Side-chain replacements in a minibinder against GTP cyclohydrolase I

The target was GTP cyclohydrolase I from a marine metagenome.

Target sequence: MIIEKNISIRSHCEHHMAPIIGFAHVAYIPSKKVVGLSKLARVVEAFSKRLQTQERLTMQIAKTIMDVLQPRGVAVTIDAIHHCMTNRGIKKERATTITNYFLGAFKEDLSFQNRYLRYINKD

Starting binder sequence: GYRRHMRRYERLQQAVADQGDMDEIIRELRALLREARNPRLRRKIRALIDLAQTTKRVKADLANN

Modelled complex:
Amino acid sequence: MIIEKNISIRSHCEHHMAPIIGFAHVAYIPSKKVVGLSKLARVVEAFSKRLQTQERLTMQIAKTIMDVLQPRGVAVTIDAIHHCMTNRGIKKERATTITNYFLGAFKEDLSFQNRYLRYINKD
Amino acid sequence: GYRRHMRRYERLQQAVADQGDMDEIIRELRALLREARNPRLRRKIRALIDLAQTTKRVKADLANN
């Protein structure tokens, strides 16, 4: 599997126009096509610049990669702070919202999913 | 009316999520935007057009080396 970790995200909450700031992790298991790492980051950036929910953003990235590259599987994780919640008295021990979207081998086989989760949680 | 327009919107939203033909989806959304009068629905339609256009551009970039 190929994993690009810690792709920076700056997006905006559709409800309050407040920033959503964090990281995306993107993995795929190649079949025929392999892309340059900058292209995965550009996919994340392009979708994150729109007003939306974190859940839809995670899904949009995963489904687009699956459609174009036709990999054996795609995994996308977004781990972000929603500043609309932080500004309402949430303490310094920051709550983050984590969303995952798994397609193909990552959805069907927990061994791929567990390996991916282990890699993105290193540190 | 509004309910019929909302059902068309929802079908087109699902078509984007299912990675359908973005050019056809955009054409249908623009037609719907010309008919729709409700301001919230019009904002939803414009946002979905933007998503479909973004998806089309992203796919083209990802497909190129």

All structures and binding effects described here came from computation rather than measurement.

The first variant combined Leu51Glu and Leu62Trp in the binder's third helix. Leu51 had rested against the target's Phe47, Arg50 and Gln60, and Leu62 against a hydrophobic patch of Val35, Val43, Ile65, Val68 and Leu69. The pair was predicted to impair binding and was dropped. Glu51 formed a salt bridge with target Arg56 but left Phe47, while Trp62 kept the patch and also reached Lys39 and Leu40. Lost nonpolar cover on Phe47 or the bulk of tryptophan may have outweighed these additions.

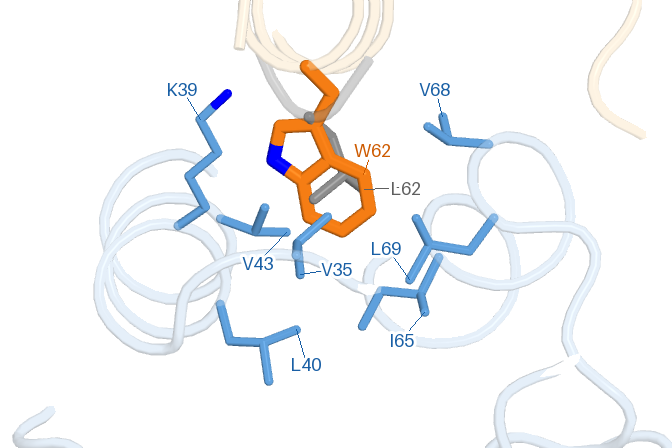
Leu62Trp near target Val35, Lys39, Leu40 and Val43, with the old side chain gray, the new one orange and target residues blue. Here and below, any dashes link polar atoms that lie close in one sampled model; only those that persist from model to model count as bonds in the text.

Lys59Ala was next paired with Leu62Ile. Binder Lys59 had lain along the target's Asp67 and Val68, forming a salt bridge with the former, close to the patch held by Leu62. Predicted affinity was far lower, and the starting design remained the incumbent, the best so far. Ala59 only grazed Val68, and Ile62 lost Val35 and Ile65. The variant probably suffered from losing both a charge pair and hydrophobic reach, since isoleucine branches closer to the backbone than leucine does.

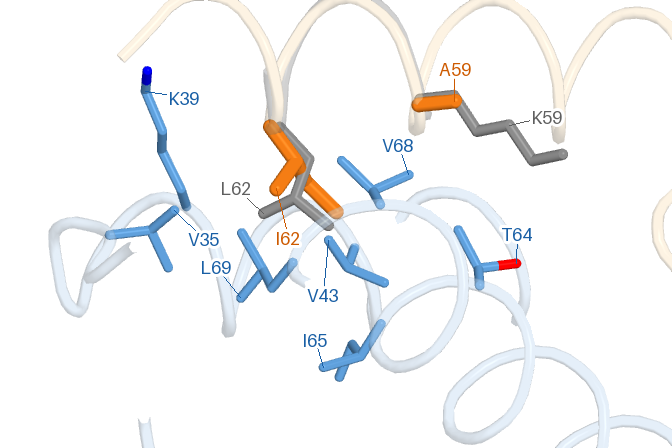
Leu62Ile and Lys59Ala with target Val35, Val43, Ile65, Val68 and Leu69.

Another variant joined Leu62Ile to Leu51Phe, altering the binder's leucines at the hydrophobic patch and beside target Phe47, Arg50 and Gln60. It scored far below the incumbent. Ile62 again fell short of Val35 and Ile65. Phe51 kept Phe47 and Gln60 but lost Arg50, as did the backbone of binder Ala47. Two large setbacks sharing Leu62Ile cast suspicion on that replacement, although it was never tested alone.

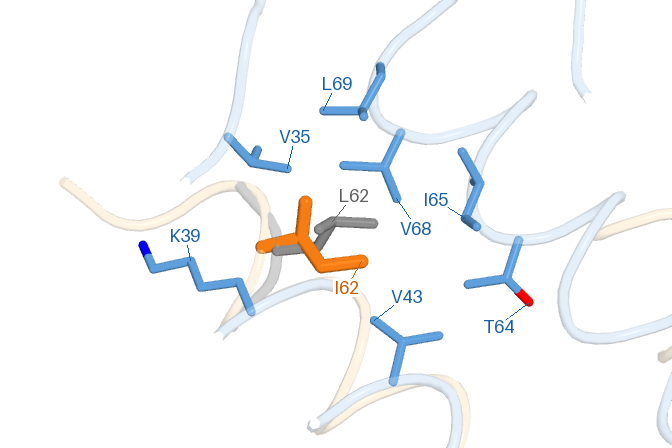
Leu62Ile among target Val35, Val43, Ile65, Val68 and Leu69.

Ala17Met changed a residue in the binder's first helix whose backbone had been hydrogen-bonded to target Lys63. Predicted binding was essentially unchanged, and alanine was retained. Met17 lay against the target's Arg56, Met59 and Gln60, but the bond to Lys63 was gone. The new packing may only have offset that loss and the cost of ordering a flexible side chain.

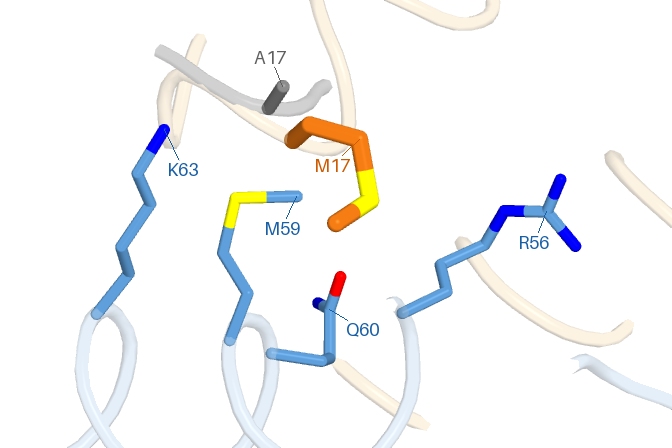
Ala17Met with target Arg56, Met59, Gln60 and Lys63.

Val58Leu enlarged a third-helix residue that sat against the target's Val43 and Phe47. This replacement was predicted to impair binding and was not kept. Leu58 additionally touched Ala46, but binder Thr54 lost its contact with that residue, and binder Leu51 shifted from Gln60 toward Gln52. The larger side chain seems to have disturbed the seating of its neighbors.

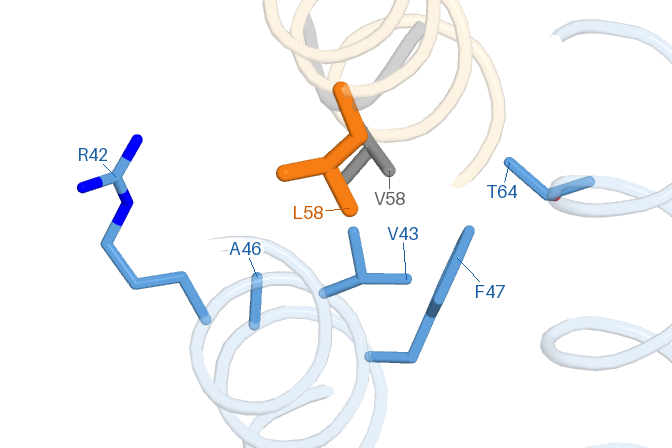
Val58Leu beside target Val43, Ala46 and Phe47.

Asp50Glu and Lys59Phe altered two binder residues that formed salt bridges, with target Arg50 and Asp67 respectively. The variant scored below the incumbent. Glu50 preserved its bridge, whereas Phe59 lay over Thr64, Asp67 and Val68 with no charge to offer, and binder Leu62 lost touch with Ile65. An aromatic ring was plausibly a poor partner for the aspartate, though the longer acid could also have contributed.

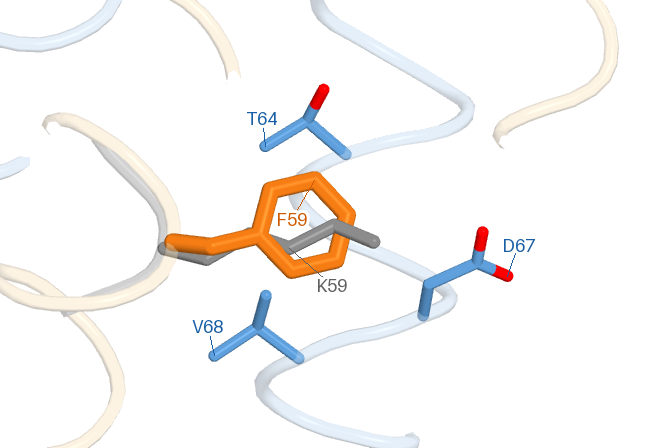
Lys59Phe with target Thr64, Asp67 and Val68.

Ala17Leu was tested with Leu32Ala. Binder Ala17 had offered its backbone to target Lys63, while Leu32, in the second helix, had no lasting contact with the target. Predicted affinity was higher, and this variant became the incumbent. Leu17 settled against the target's Arg56 and Gln60, and Ala32 remained off the interface. On target Arg50, a hydrogen bond from binder Thr54 replaced that from Ala47, and binder Arg57 drew close despite its like charge. Leucine may have supplied useful packing with less flexibility than methionine, but an indirect effect of Ala32 could not be excluded.

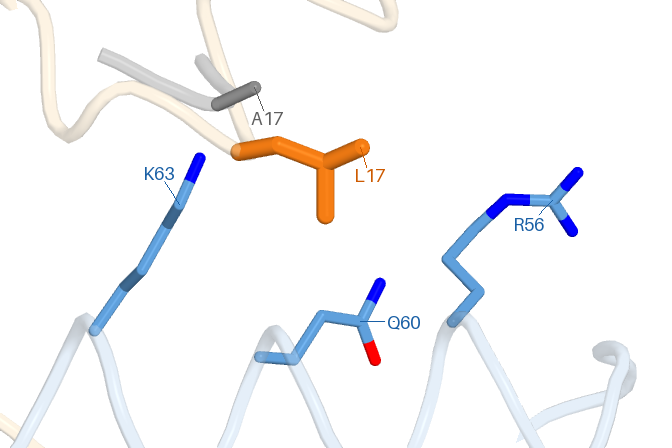
Ala17Leu with target Arg56, Gln60 and Lys63.

Val58Ala trimmed the binder side chain lying against target Val43 and Phe47. The variant scored below the incumbent. Ala58 reached only Phe47, and farther away the binder lost the Asp18 salt bridge to Lys63 and the Gln19 hydrogen bond to Thr64. With leucine also disfavored, the site appeared to suit a side chain of about valine's size.

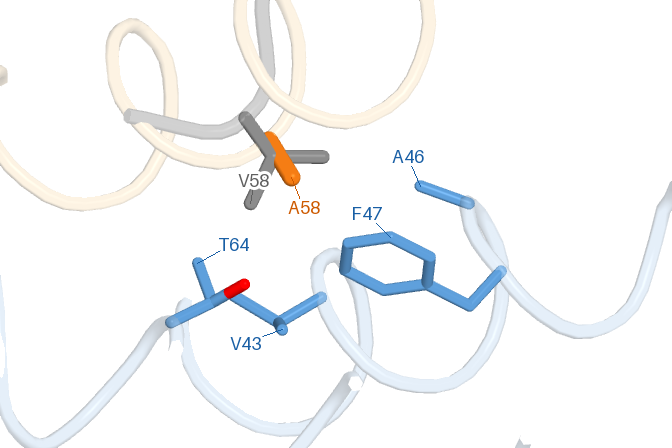
Val58Ala near target Val43, Ala46 and Phe47.

Leu17Pro and Gln19Gly were then introduced together. Binder Leu17 had touched target Arg56 and Gln60, while Gln19, in the following loop, had lain against Lys63 and Asp67 and hydrogen-bonded to Thr64. The combination was predicted to impair binding and was discarded. Pro17 touched only Met59, and Gly19 made no persistent contact. Besides removing interactions, proline and glycine may have unsettled the end of the helix.

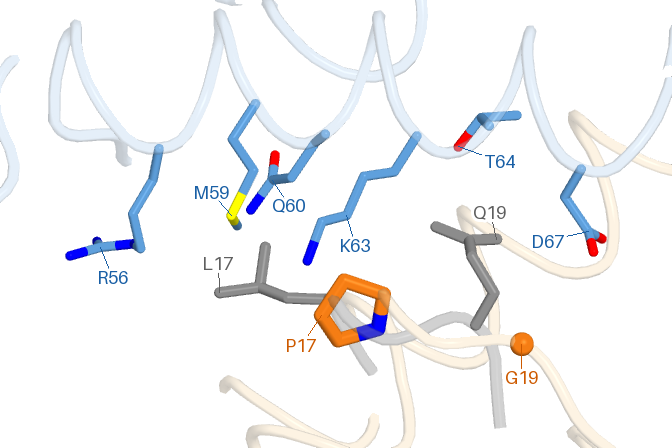
Leu17Pro and Gln19Gly with target Arg56, Met59, Gln60, Lys63, Thr64 and Asp67.

Lys59Arg exchanged one basic residue for another where the binder met target Asp67 and Val68. It scored above the incumbent and was carried forward. Arg59 kept the salt bridge to Asp67 and the contact with Val68. A guanidinium group can engage a carboxylate through paired hydrogen bonds, but no new contact accounted for the gain.

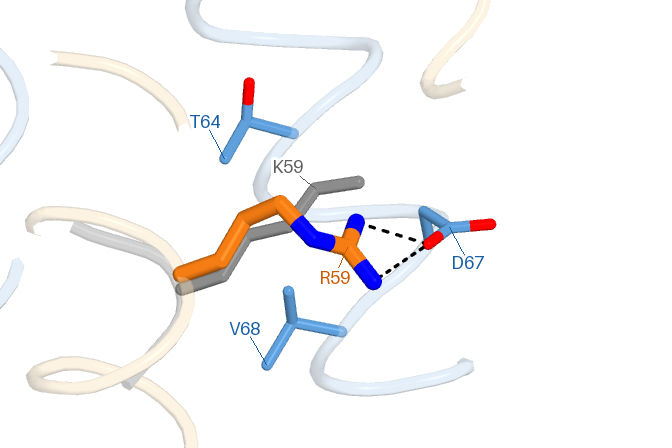
Lys59Arg beside target Thr64, Asp67 and Val68.

Asp50Pro and Arg59Thr replaced the binder's charged partners for target Arg50 and Asp67. Predicted affinity was lower, so both original residues stayed. Pro50 still touched Arg50 and Thr59 still touched Val68, but neither could form a salt bridge. Those losses were a likely cause, along with possible strain from a proline within the third helix.

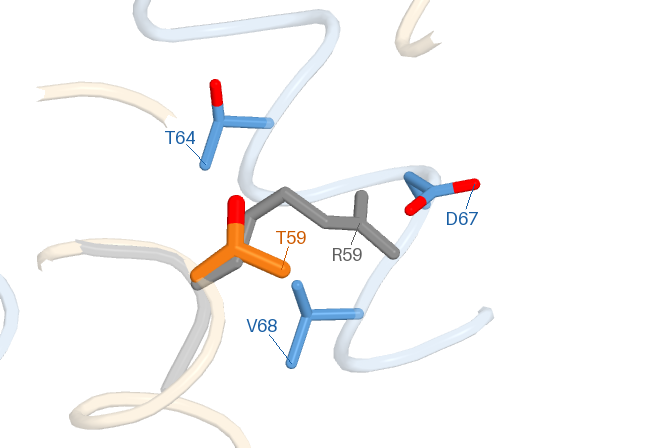
Arg59Thr with target Thr64, Asp67 and Val68.

Leu29Ala was combined with Thr55Ser. Binder Leu29, in the second helix, had made no sustained target contact, whereas Thr55 had touched target Phe47 and hydrogen-bonded to Gln60. The pair was predicted to improve binding and gave the new incumbent. Ser55 kept Phe47 but lost the hydrogen bond, and Ala29 stayed away from the target. The contacts did not explain the result. Smaller side chains may have let the helices settle differently, but neither replacement could be credited separately.

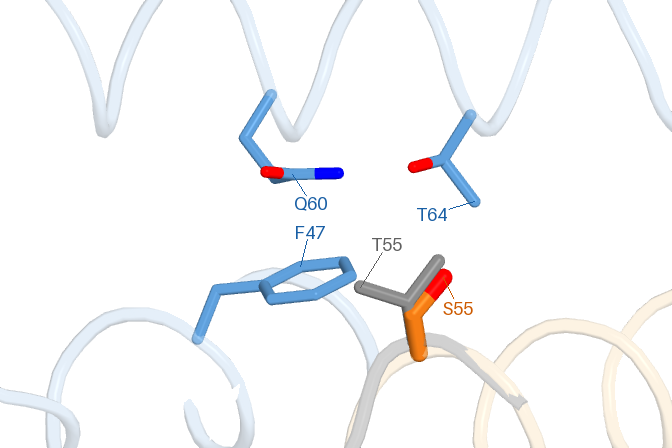
Thr55Ser with target Phe47, Gln60 and Thr64.

Asp18Glu lengthened the first-helix acid that paired with target Lys63. The variant scored about level with the incumbent, and aspartate was kept. Glu18 made the same salt bridge, suggesting that the flexible lysine could accommodate either length.

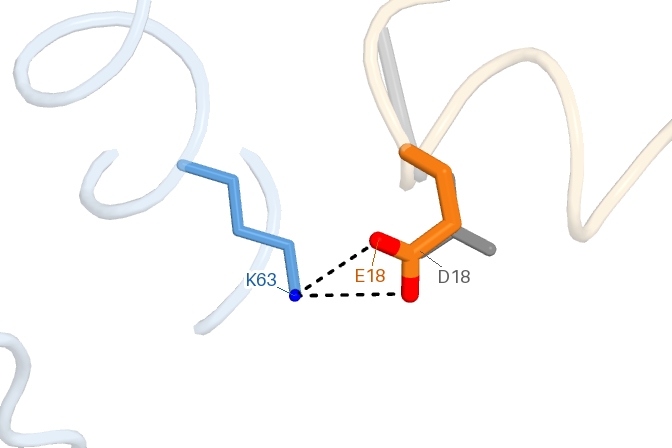
Asp18Glu opposite target Lys63.

Gln19Met changed the binder loop residue that lay against target Lys63, Thr64 and Asp67 and hydrogen-bonded to Thr64. Predicted affinity was lower, and glutamine stayed. Met19 touched the same residues without the hydrogen bond. Because the side chains are similar in size, the polar amide was probably what suited this site.

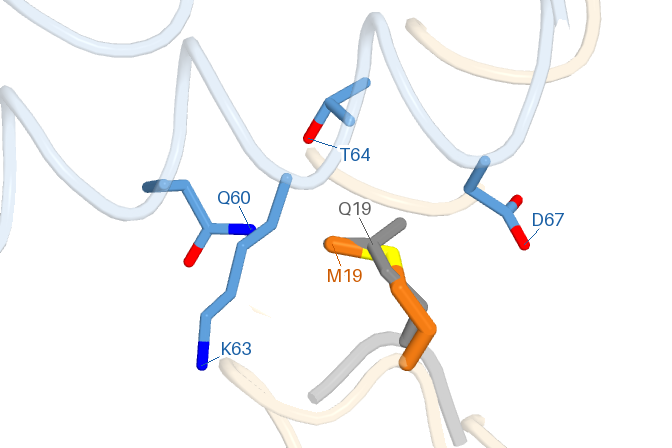
Gln19Met with target Lys63, Thr64 and Asp67.

Leu17Glu was paired with Asn65Val. In the incumbent, Leu17 rested on target Met59, Gln60 and Lys63, and the backbone of the binder's terminal Asn65 was hydrogen-bonded to Lys39. This variant scored below the incumbent. Glu17 retained only Met59, and the nearby binder residues Gln13, Asp18 and Gln19 lost interactions with Arg56, Lys63 and Thr64 respectively. Val65 left the target, but binder Asn64 took over the bond to Lys39, so the first helix seemed the likelier source of the loss.

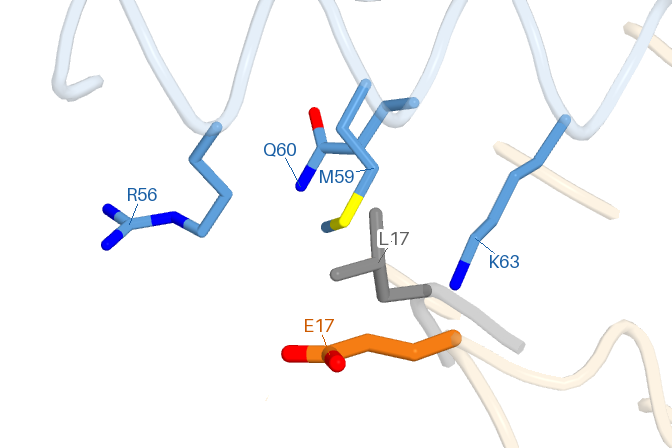
Leu17Glu near target Arg56, Met59, Gln60 and Lys63.

Leu17Asp and Arg59Lys together altered the binder's contact with target Met59, Gln60 and Lys63 and its salt bridge to Asp67. They were predicted to impair binding and were not adopted. Asp17 formed a salt bridge with Arg56 and hydrogen bonds with Gln60 and Lys63, and Lys59 kept the bridge to Asp67, while binder Gln19 lost Thr64. The added polar interactions may not have repaid the cost of stripping water from a carboxylate and giving up leucine's packing.

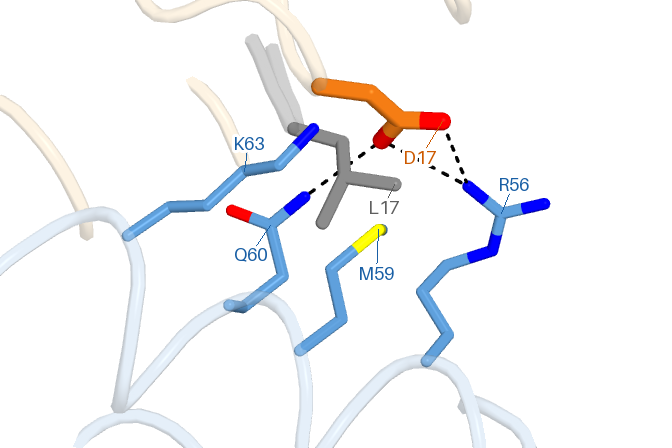
Leu17Asp with target Arg56, Met59, Gln60 and Lys63.

Arg59Lys was then tested alone, at the binder position facing target Asp67 and Val68. It made no appreciable difference to predicted binding, and arginine was retained. Lys59 held both contacts and added Thr64, which binder Gln19 again lost. This pointed to Asp17 as the liability in the preceding variant. It also suggested that arginine's earlier advantage depended on the surrounding sequence, with positive charge the more consistent preference.

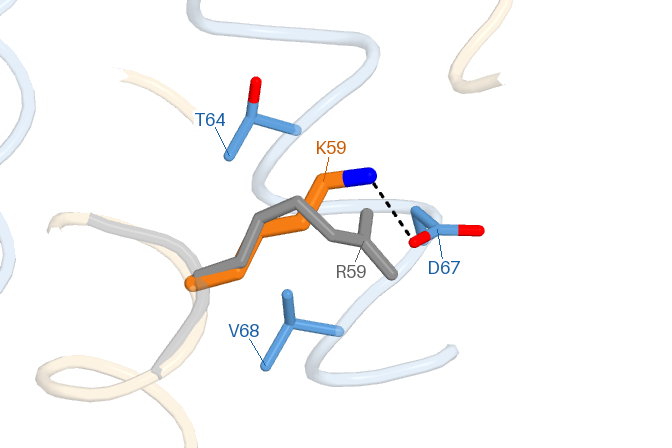
Arg59Lys beside target Thr64, Asp67 and Val68.

Leu17Glu was likewise tested alone, replacing the leucine that lay on target Met59, Gln60 and Lys63. Predicted affinity was lower, and the incumbent stood. Glu17 again touched only Met59, while binder Gln13 lost its packing against Arg56 and Gln19 its hydrogen bond to Thr64. The acid was therefore unfavorable without any change at the terminus. Despite the basic residues nearby, this surface apparently suited a nonpolar side chain better.

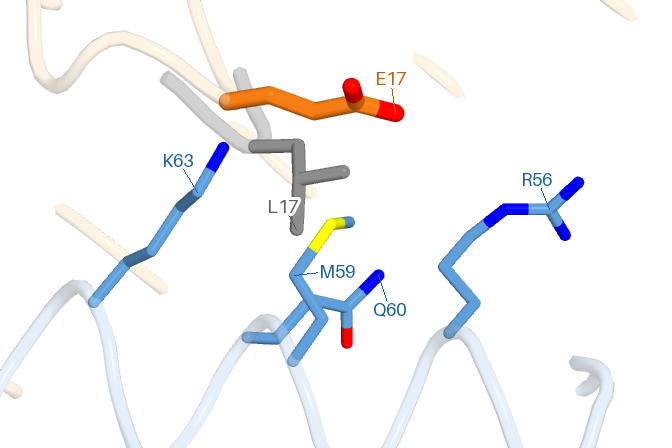
Leu17Glu with target Arg56, Met59, Gln60 and Lys63.

Arg59Glu was combined with Asp61Glu. Binder Arg59 had paired with target Asp67, while Asp61 had formed a salt bridge with Arg42 and a backbone hydrogen bond with Lys39. The variant scored far below the incumbent and was rejected. Glu61 preserved both interactions, but Glu59 placed a negative charge next to Asp67. Binder Leu17 also lost Lys63, and Gln19 lost Thr64. Turning attraction into repulsion was the most plausible cause, although the two replacements were not separated.

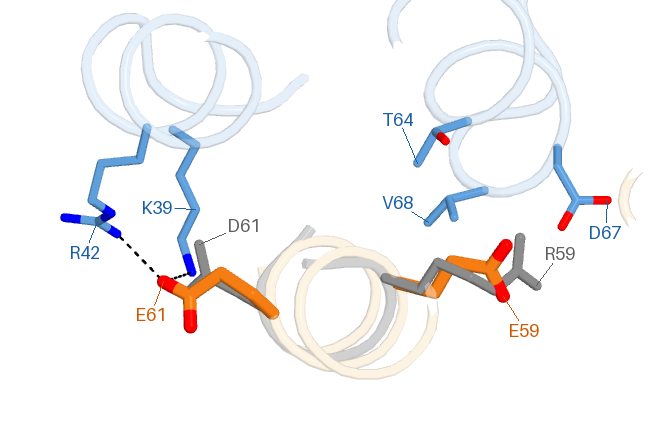
Arg59Glu and Asp61Glu with target Lys39, Arg42, Asp67 and Val68.

The best design overall carried Ala17Leu, Leu29Ala, Leu32Ala, Thr55Ser and Lys59Arg. It scored far above the starting design, and its interface was predicted with confidence.

Final binder sequence: GYRRHMRRYERLQQAVLDQGDMDEIIREARAALREARNPRLRRKIRALIDLAQTSKRVRADLANN

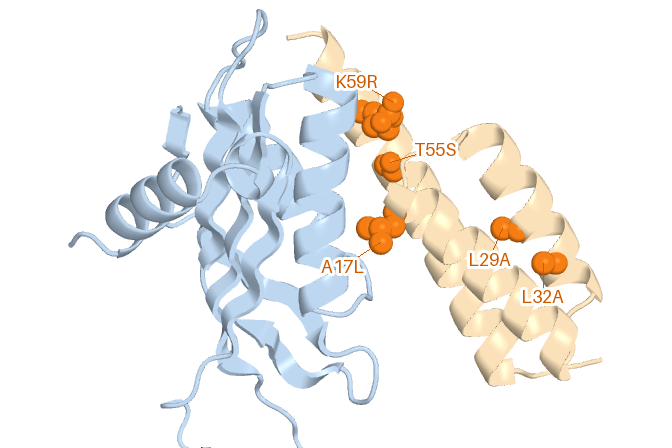
The final complex, with the target pale blue, the binder pale orange and side chains that differ from the start as orange spheres.

Overall, the predictions favored a binder whose third helix laid closely fitted nonpolar side chains along the target. Leu51 and Thr54 covered target Phe47 and Arg50, Val58 fitted against Val43 and Phe47, and Leu62 spanned Val35, Val43, Ile65, Val68 and Leu69. Both a larger and a smaller residue were disfavored at binder position 58. Every variant that replaced Leu51 or Leu62 also scored lower, though each carried a second change. Serine at 55 and alanine at 29 and 32 were favored only as parts of paired replacements.

Around this core, the predictions favored complementary charges: arginine or lysine at binder position 59 for target Asp67, and acids at 18, 50 and 61 for target Lys63, Arg50 and Arg42. At the end of the first helix, they favored leucine at 17 against target Met59, Gln60 and Lys63, followed by glutamine at 19 to hydrogen-bond with Thr64. They argued against an acid at 17 or 59, a side chain unable to hydrogen-bond at 19 and, less directly, isoleucine at 62 or proline in the contacting helices.